A nanobody against a HicB family antitoxin

The target was a HicB family antitoxin from a type II toxin-antitoxin system of an unclassified Castellaniella.

Target sequence: MSNVLEYKGYLGTVEFSVEDNCLCGKVEFINDLILFEGTSIKEIQQAFRDAIDHYLQSCAARQVPPEHPFKGSFNVRVGRDLHQKAAYEARRRGVALNELIIQALKNEMRASG

Starting nanobody, numbered sequentially along the chain: EVQLVESGGGLVQPGGSLRLSCAASGFTSSRNVDAWFRQAPGKEREGVSGIRPSSGITYYADSVKGRFTISSDNAKNTVYLQMNSLRPEDTAVYYCARLVFVGRYLWMGGDYHYWGKGTLVTVSS

Co-folded model of the target and the binder:
């Protein structure tokens, strides 16, 4: 079960706040801070869409490319030992290190479901 | 008049810790989010952490989760950012902000927010 909203490639998470008496949302996986809220499921869904539309319109007006949550690349620190092991394994399989890592991630995502 | 004053920046070695403070004056609002942003040289400003003072709900960028902790002292109108396990990539000017909702959403690039002048954090050996 997921409390995740999706709109134009952006993801938002929602939680309930007793203290604020609202549904409280945040756009995930971008460096900008975009929050949204509502008092009903319908309201917070609309607030999420409005927030994204406003963000995109502002980026276009400024001629700045909007940040997207999933660019297909990211950096990790794996430590010297794991790096060496992965490089040797990639060479043994006859694939680039990047391809080995992609395969490993695909396997993990299938196992996690 | 609304003012935010950051303090606590400085030079620290990798793996070290710093605590940033943001003292606010001149305003009261229950519908705001207090937040820390940072801007590294040559990069765009990015959100680091936020807190709703009324409920204590916190927000963290993925890059700082588990290392940074935001908190507030409502009696002192002050927000803190405890930064642990600092890395060279955390080097930036850190800004305190009080973000205000427009309708039912809030975005850091909006025109209605209040910003401090920033405090420099340098993580270098």
């Amino acid at each position: 079960m997921s409390n995740v909203l999706e709109y134009k490639g952006y993801l938002g998470t929602v939680e309930f706040s007793v203290e604020d008496n609202c549904l409280c949302g945040k756009v995930e996986f971008i460096n900008d801070l975009i929050l949204f809220e509502g008092t009903s499921i319908k309201e917070i869904q609309q607030a999420f869409r409005d927030a994204i539309d406003h963000y995109l319109q502002s980026c276009a007006a400024r001629q700045v490319p909007p940040e997207h949550p999933f660019k297909g690349s990211f950096n990790v620190r794996v430590g010297r030992d794991l790096h060496q092991k992965a490089a040797y394994e990639a060479r043994r399989r006859g694939v680039a290190l990047n391809e080995l890592i992609i395969q490993a991630l695909k396997n993990e995502m299938r196992a996690s479901g | 008049e609304v003012q935010l004053v950051e303090s606590g920046g400085g030079l620290v070695q990798p793996g070290g810790s710093l605590r940033l403070s943001c003292a606010a004056s001149g305003f009261t609002s229950s519908r705001n989010v207090d937040a820390w942003f940072r801007q590294a040289p040559g990069k765009e400003r990015e959100g680091v952490s936020g807190i709703r003072p009324s409920s204590g709900i916190t927000y963290y960028a993925d890059s700082v989760k588990g290392r940074f902790t935001i908190s507030s002292d409502n009696a002192k109108n002050t927000v803190y950012l405890q930064m642990n396990s600092l890395r060279p990539e955390d080097t930036a000017v850190y800004y305190c902000a009080r973000l205000v909702f427009v309708g039912r959403y809030l975005w850091m690039g909006g025109d209605y927010h209040y910003w401090g002048k920033g405090t420099l954090v340098t993580v270098s050996s």

Every structure and every effect on binding described here came from computation, not from experiment.

The first step put lysine in place of the binder's Phe101 and asparagine in place of its Trp107, and the variant was predicted to associate about as readily as the starting design. Within CDR3, Phe101 had rested on target Leu35 and Glu37, and Trp107 on target Asp32, Ile34, Tyr55, Ser58 and Arg62. Their replacements only grazed the target, in a shifted pose. These thinner contacts did not explain the even result, and the starting design remained the baseline.

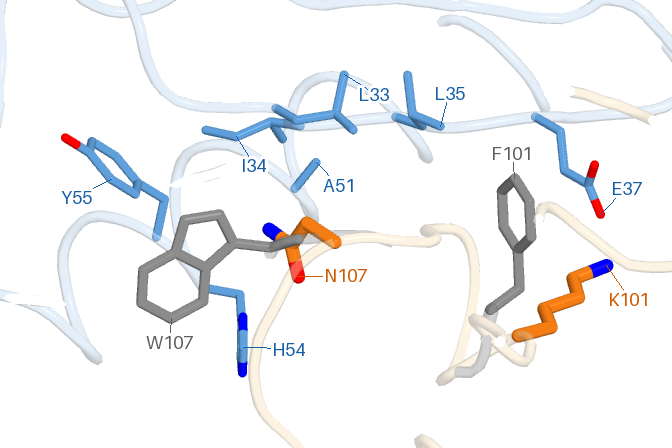
Asparagine for Trp107 and lysine for Phe101 near target Ile34, Leu35, Glu37 and His54, with old side chains gray, new ones orange and target residues blue. Each close-up shows one of several predicted models, with close polar atoms joined by dashes; some don't hold up in repeat predictions, and the text doesn't count them.

Following the introduction of valine in place of Tyr59 and serine in place of Gly109, predicted binding was reduced. Tyr59, in CDR2, had lain against target Lys26 and Leu35, while the backbone of Gly109, in CDR3, had hydrogen-bonded to target Arg62. The variant could not be placed reliably and was dropped. Valine may have been too short, or serine may have constrained the loop.

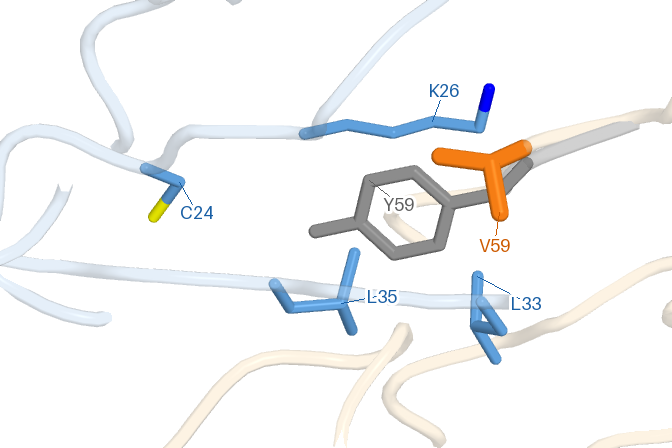
Valine for Tyr59, overlaid on the earlier pose beside target Lys26 and Leu35.

As a result of threonine in place of Ile57, isoleucine in place of Leu99 and histidine in place of Tyr105, modelled affinity decreased, and the baseline stood. Ile57 and Leu99 had only brushed the target, whereas Tyr105 had nestled against target Phe36, Asp50, Ala51 and His54, hydrogen-bonding to the last. The smaller ring at 105 was therefore a plausible cause, although no dependable pose emerged to confirm it.

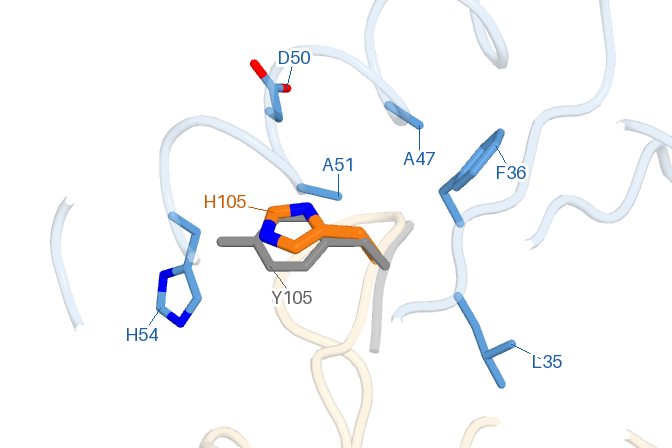
Histidine for Tyr105 among target Phe36, Asp50, Ala51 and His54.

For tyrosine in place of Arg104 and methionine in place of Leu106, the computed change in binding was a decrease. The original CDR3 residues had paired backbone to backbone with target strand residues Glu37 and Leu35, respectively, and Arg104 had formed a salt bridge with target Glu43. The new side chains may have fitted poorly along that strand, but their placement was uncertain. Neither was kept.

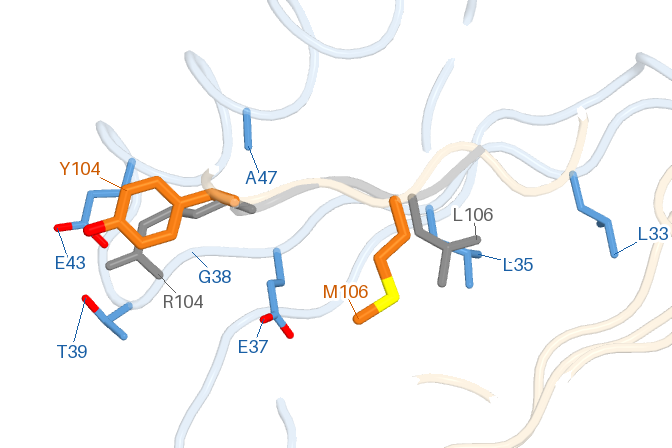
Tyrosine for Arg104 and methionine for Leu106 near target Leu35, Glu37 and Glu43.

With phenylalanine in place of Arg104, leucine in place of Tyr105 and aspartate in place of Leu106, predicted binding deteriorated sharply relative to the baseline. The variant had no trustworthy pose and was discarded. Leucine could not reproduce the tyrosine's hydrogen bond to target His54, and aspartate brought a charge to a position that had touched the nonpolar target Leu35. Either could have contributed, as could the ring at 104.

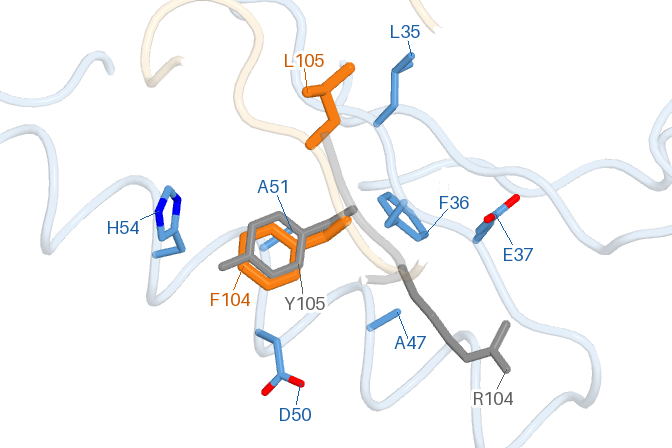
Phenylalanine for Arg104 and leucine for Tyr105 near target Phe36, Glu37 and His54.

A variant with arginine in place of Ser55, tryptophan in place of Arg104 and glutamine in place of Tyr105 was expected to associate less readily than the baseline, and was set aside. Ser55, in CDR2, had touched target Glu19 and hydrogen-bonded to target Asp20. With the new pose unresolved, added bulk at 55 or 104 and the missing ring at 105 all remained possible explanations.

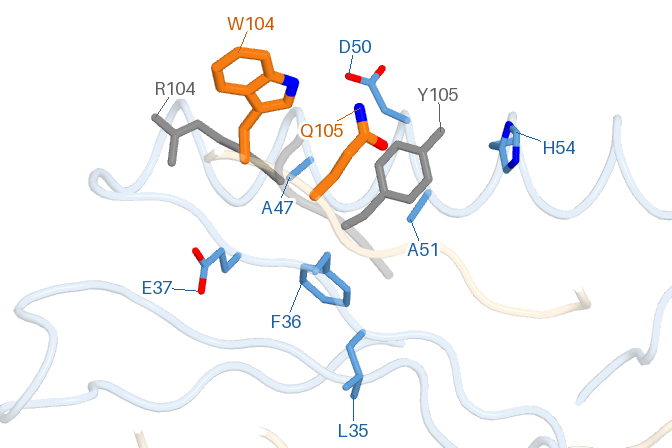
Glutamine for Tyr105 and tryptophan for Arg104 near target Glu37, Ala47 and His54.

Following the introduction of tyrosine in place of Phe101 and lysine in place of Tyr105, predicted binding was essentially unaltered. The pose shifted, however, and both new residues merely skimmed target Glu37. The former packing at these positions disappeared, as did the backbone bonds from binder Arg104 and Leu106 to the target strand. The contacts left the result unexplained, and the baseline was retained.

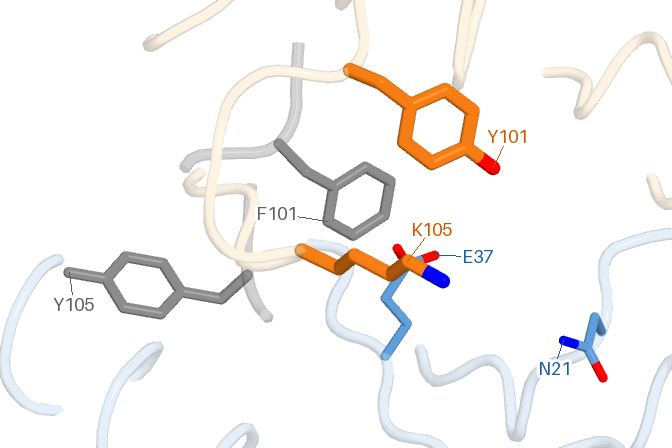
Lysine for Tyr105 and tyrosine for Phe101 near target Asn21 and Glu37, with the old binder overlaid on the new pose.

As a result of serine in place of Arg104 and aspartate in place of Gly110, modelled affinity increased, and both mutations entered the baseline. Ser104 gave up the salt bridge to target Glu43 but kept the backbone bond to Glu37 and settled against Ala47 of the target helix. Gly110 had made no lasting contact, whereas Asp110 touched target His54 and hydrogen-bonded to it. A compact residue between strand and helix, a new partner for the histidine, or both could have accounted for the gain.

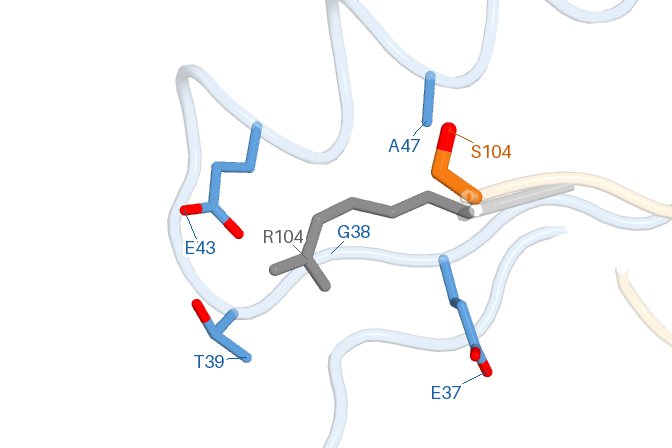
Serine for Arg104 beside target Glu37, Glu43 and Ala47.

With arginine in place of Ile57 and tyrosine in place of Trp107, computed binding rose, and the pair was carried forward. Ile57 had scarcely reached target Glu15, but Arg57 formed a salt bridge with it, suiting the acidic surface opposite CDR2. Tyr107 preserved the packing against target Asp32, Ile34, Tyr55 and Ser58, added His54, and hydrogen-bonded to Arg62 instead of Asp32. Binder Arg52 moved its packing from target Cys24 to Asp20, and binder Gly109 lost its bond to target Arg62. The separate contributions of the mutations were unknown.

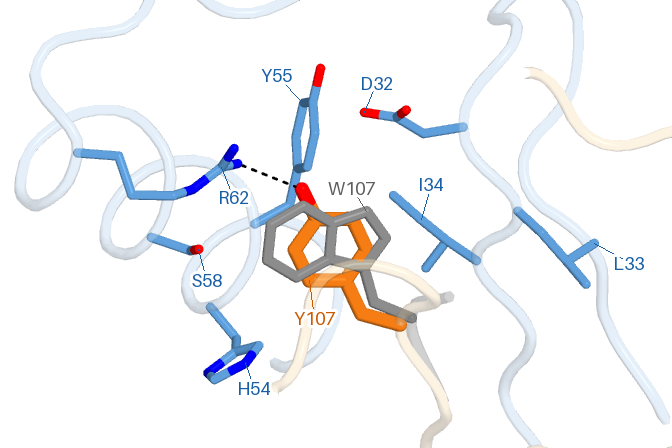
Tyrosine for Trp107 among target Asp32, Ile34, His54, Tyr55 and Arg62.

With threonine in place of Tyr105 and lysine in place of Tyr107, predicted binding deteriorated greatly, and the baseline stayed. Both rings had lain where the target's strand, at Ile34 and Phe36, met its helix around His54. No reliable pose was found, but a short polar side chain and a flexible charged one probably replaced those broad surfaces poorly.

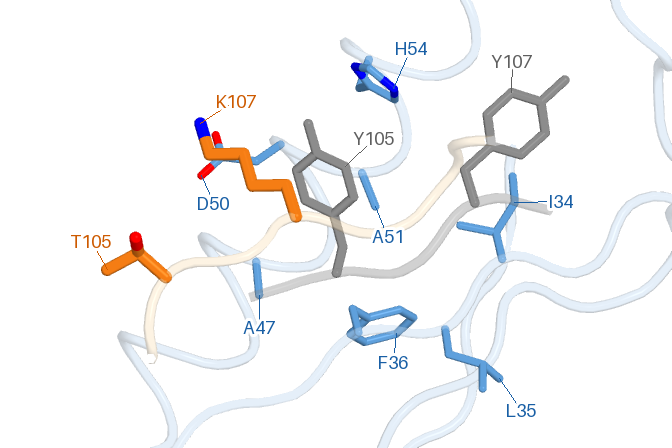
Lysine for Tyr107 and threonine for Tyr105, overlaid on the earlier pose near target Ile34, Phe36 and His54.

The variant with leucine in place of Arg52 and methionine in place of Ser55 was predicted to associate far less readily than the baseline, and was not kept. In CDR2, Arg52 had formed salt bridges with target Asp20 and Glu37, and Ser55 had hydrogen-bonded to that same aspartate. Although the new arrangement was uncertain, nonpolar side chains would presumably have deprived these carboxylates of their partners.

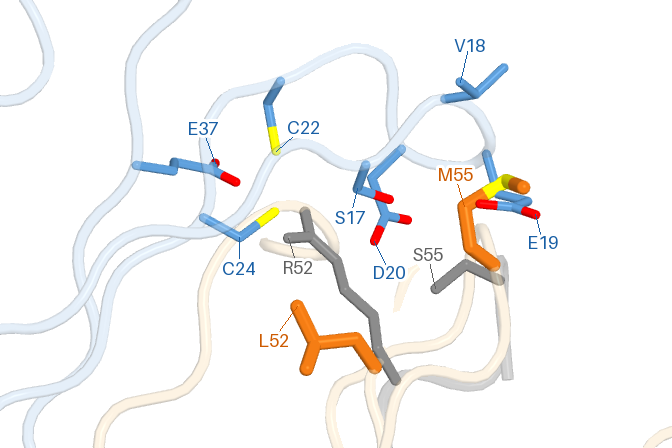
Methionine for Ser55 and leucine for Arg52, overlaid on the earlier pose near target Glu19, Asp20 and Glu37.

Following the introduction of glycine in place of Tyr105 and asparagine in place of Leu106, modelled binding was greatly reduced. CDR3 appeared to slip by a residue: Gly105 took over the backbone bond to target Glu37 from Ser104, and Asn106 met the tyrosine's former partners, target Phe36, Ala51 and His54. Binder Arg52 lost its salt bridge to target Asp20, and binder Phe101 left target Leu35. The shifted framework gained polar contacts but also brought binder Asp62 near the like-charged target Glu28. The baseline was unchanged.

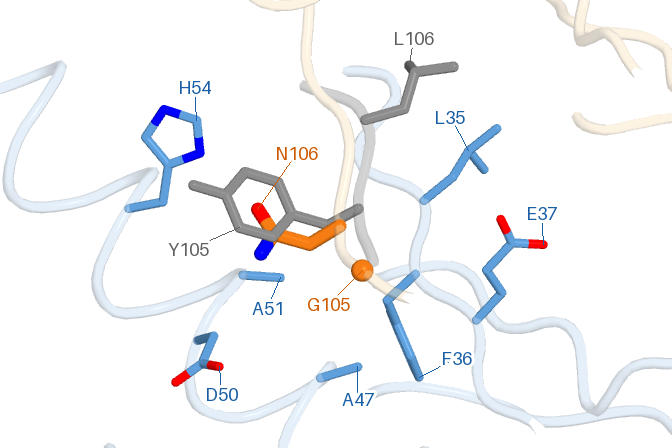
Glycine for Tyr105 and asparagine for Leu106 near target Phe36, Glu37, Ala51 and His54.

As a result of glutamine in place of Arg57 and valine in place of Phe101, predicted affinity decreased steeply, and both were discarded. The variant had no well-defined pose. Neutral glutamine could not sustain the salt bridge to target Glu15, and valine offered less surface to target Leu35 and Glu37, so either loss may have mattered.

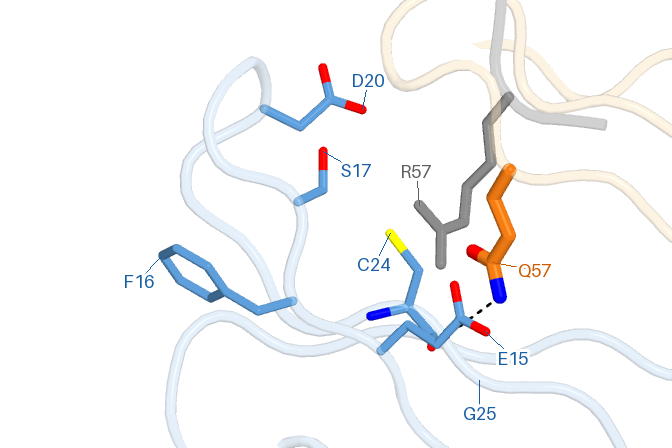
Glutamine for Arg57 near target Glu15, Ser17 and Asp20.

For methionine in place of Leu99, glycine in place of Ser104 and phenylalanine in place of Leu106, the computed change in binding was a large decrease. The backbone bonds to the target strand survived, but position 104 lost target Ala47 and position 99 its faint contact with target Leu33. Binder Phe101 also parted from target Leu35, and binder Tyr107 lost its packing on target Asp32 and its bond to target Arg62. Extra flexibility or bulk may have unsettled the neighbouring side chains. None of the mutations was retained.

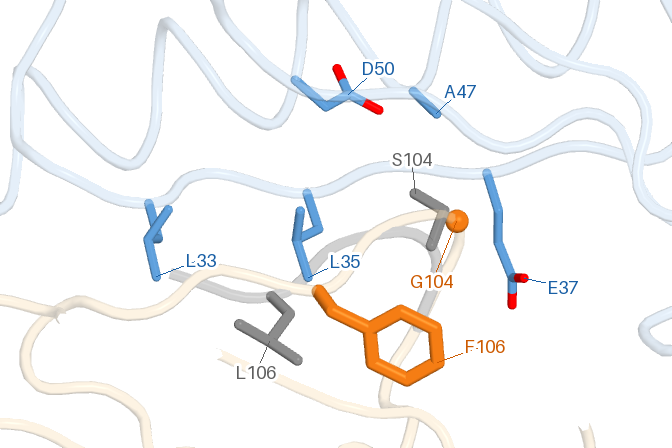
Glycine for Ser104 and phenylalanine for Leu106 near target Leu35, Glu37 and Ala47.

With phenylalanine in place of Met108, aspartate in place of Tyr112 and glycine in place of His113, all in CDR3, predicted binding improved, and the variant became the baseline. Phe108 kept the backbone bond and packing with target Leu33 while exchanging contact with Asp32 for Leu35, a more natural partner for a nonpolar ring. Elsewhere, salt bridges appeared from binder Glu44 to target Arg62 and from binder Arg57 to target Asp20, and a backbone hydrogen bond linked binder Asp62 with target Asn31. Positions 112 and 113 made no persistent contact before or after, but could have helped indirectly.

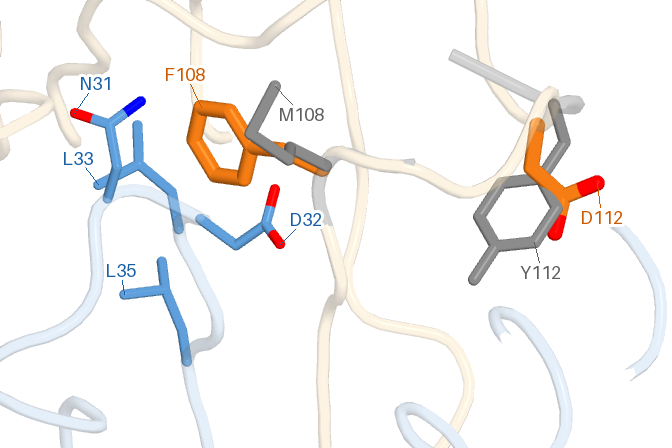
Phenylalanine for Met108 and aspartate for Tyr112, shown with target Asn31, Asp32, Leu33 and Leu35.

A variant with histidine in place of Ser55, threonine in place of Tyr107 and isoleucine in place of Phe108 was expected to associate much less readily than the baseline, and was dropped. Thr107 still reached target Ile34 and His54 but no longer Asp32, Tyr55, Ser58 or Arg62, and Ile108 lacked the backbone bond to target Leu33. His55 kept a hydrogen bond to target Asp20, yet binder Arg52, Ser54 and Arg57 each lost an interaction with that aspartate, suggesting that the ring crowded them.

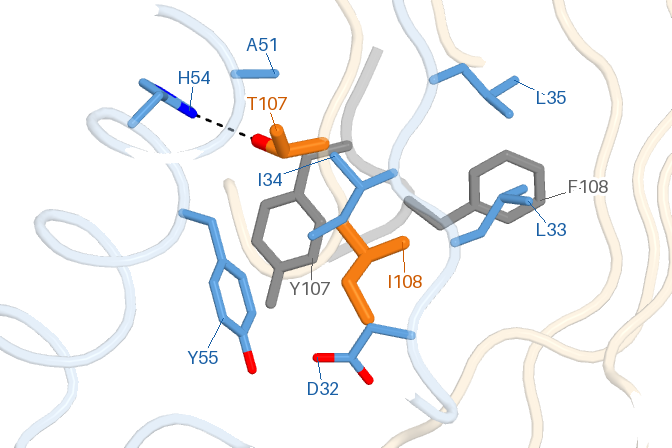
Threonine for Tyr107 and isoleucine for Phe108 near target Leu33, Ile34 and His54.

The best design overall carried Arg57, Ser104, Tyr107, Phe108, Asp110, Asp112 and Gly113. It was predicted to bind far better than the starting nanobody, and its interface was modelled with confidence.

Final sequence: EVQLVESGGGLVQPGGSLRLSCAASGFTSSRNVDAWFRQAPGKEREGVSGIRPSSGRTYYADSVKGRFTISSDNAKNTVYLQMNSLRPEDTAVYYCARLVFVGSYLYFGDDDGYWGKGTLVTVSS

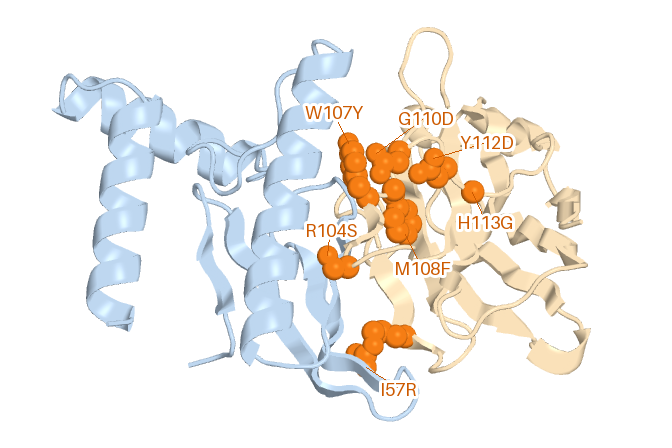
The final complex, with the target pale blue, the binder pale orange and side chains that differ from the start as orange spheres.

The predictions favored a CDR3 whose backbone at positions 104, 106 and 108 paired with target Glu37, Leu35 and Leu33. The preferred side chains were a small serine at 104 and, around target Leu35, the hydrophobic surfaces of Tyr59, Phe101, Leu106 and Phe108. Tyrosines at 105 and 107 supplied both packing and hydrogen bonds between the target's strand and helix, with binder Asp110 also engaging target His54. Opposite the acidic target residues Glu15, Asp20 and Glu37, the predictions favored arginines at 52 and 57 and small hydroxyl groups at 54 and 55.

They disfavored variants with nonpolar or neutral replacements for those arginines, bulk at 55, aromatic rings or glycine at 104, or substitutes for Leu106. Variants that lost an aromatic ring at 101, 105 or 107 at best broke even, and then only in a shifted pose. Because every step combined mutations, each preference for a single position remained an inference.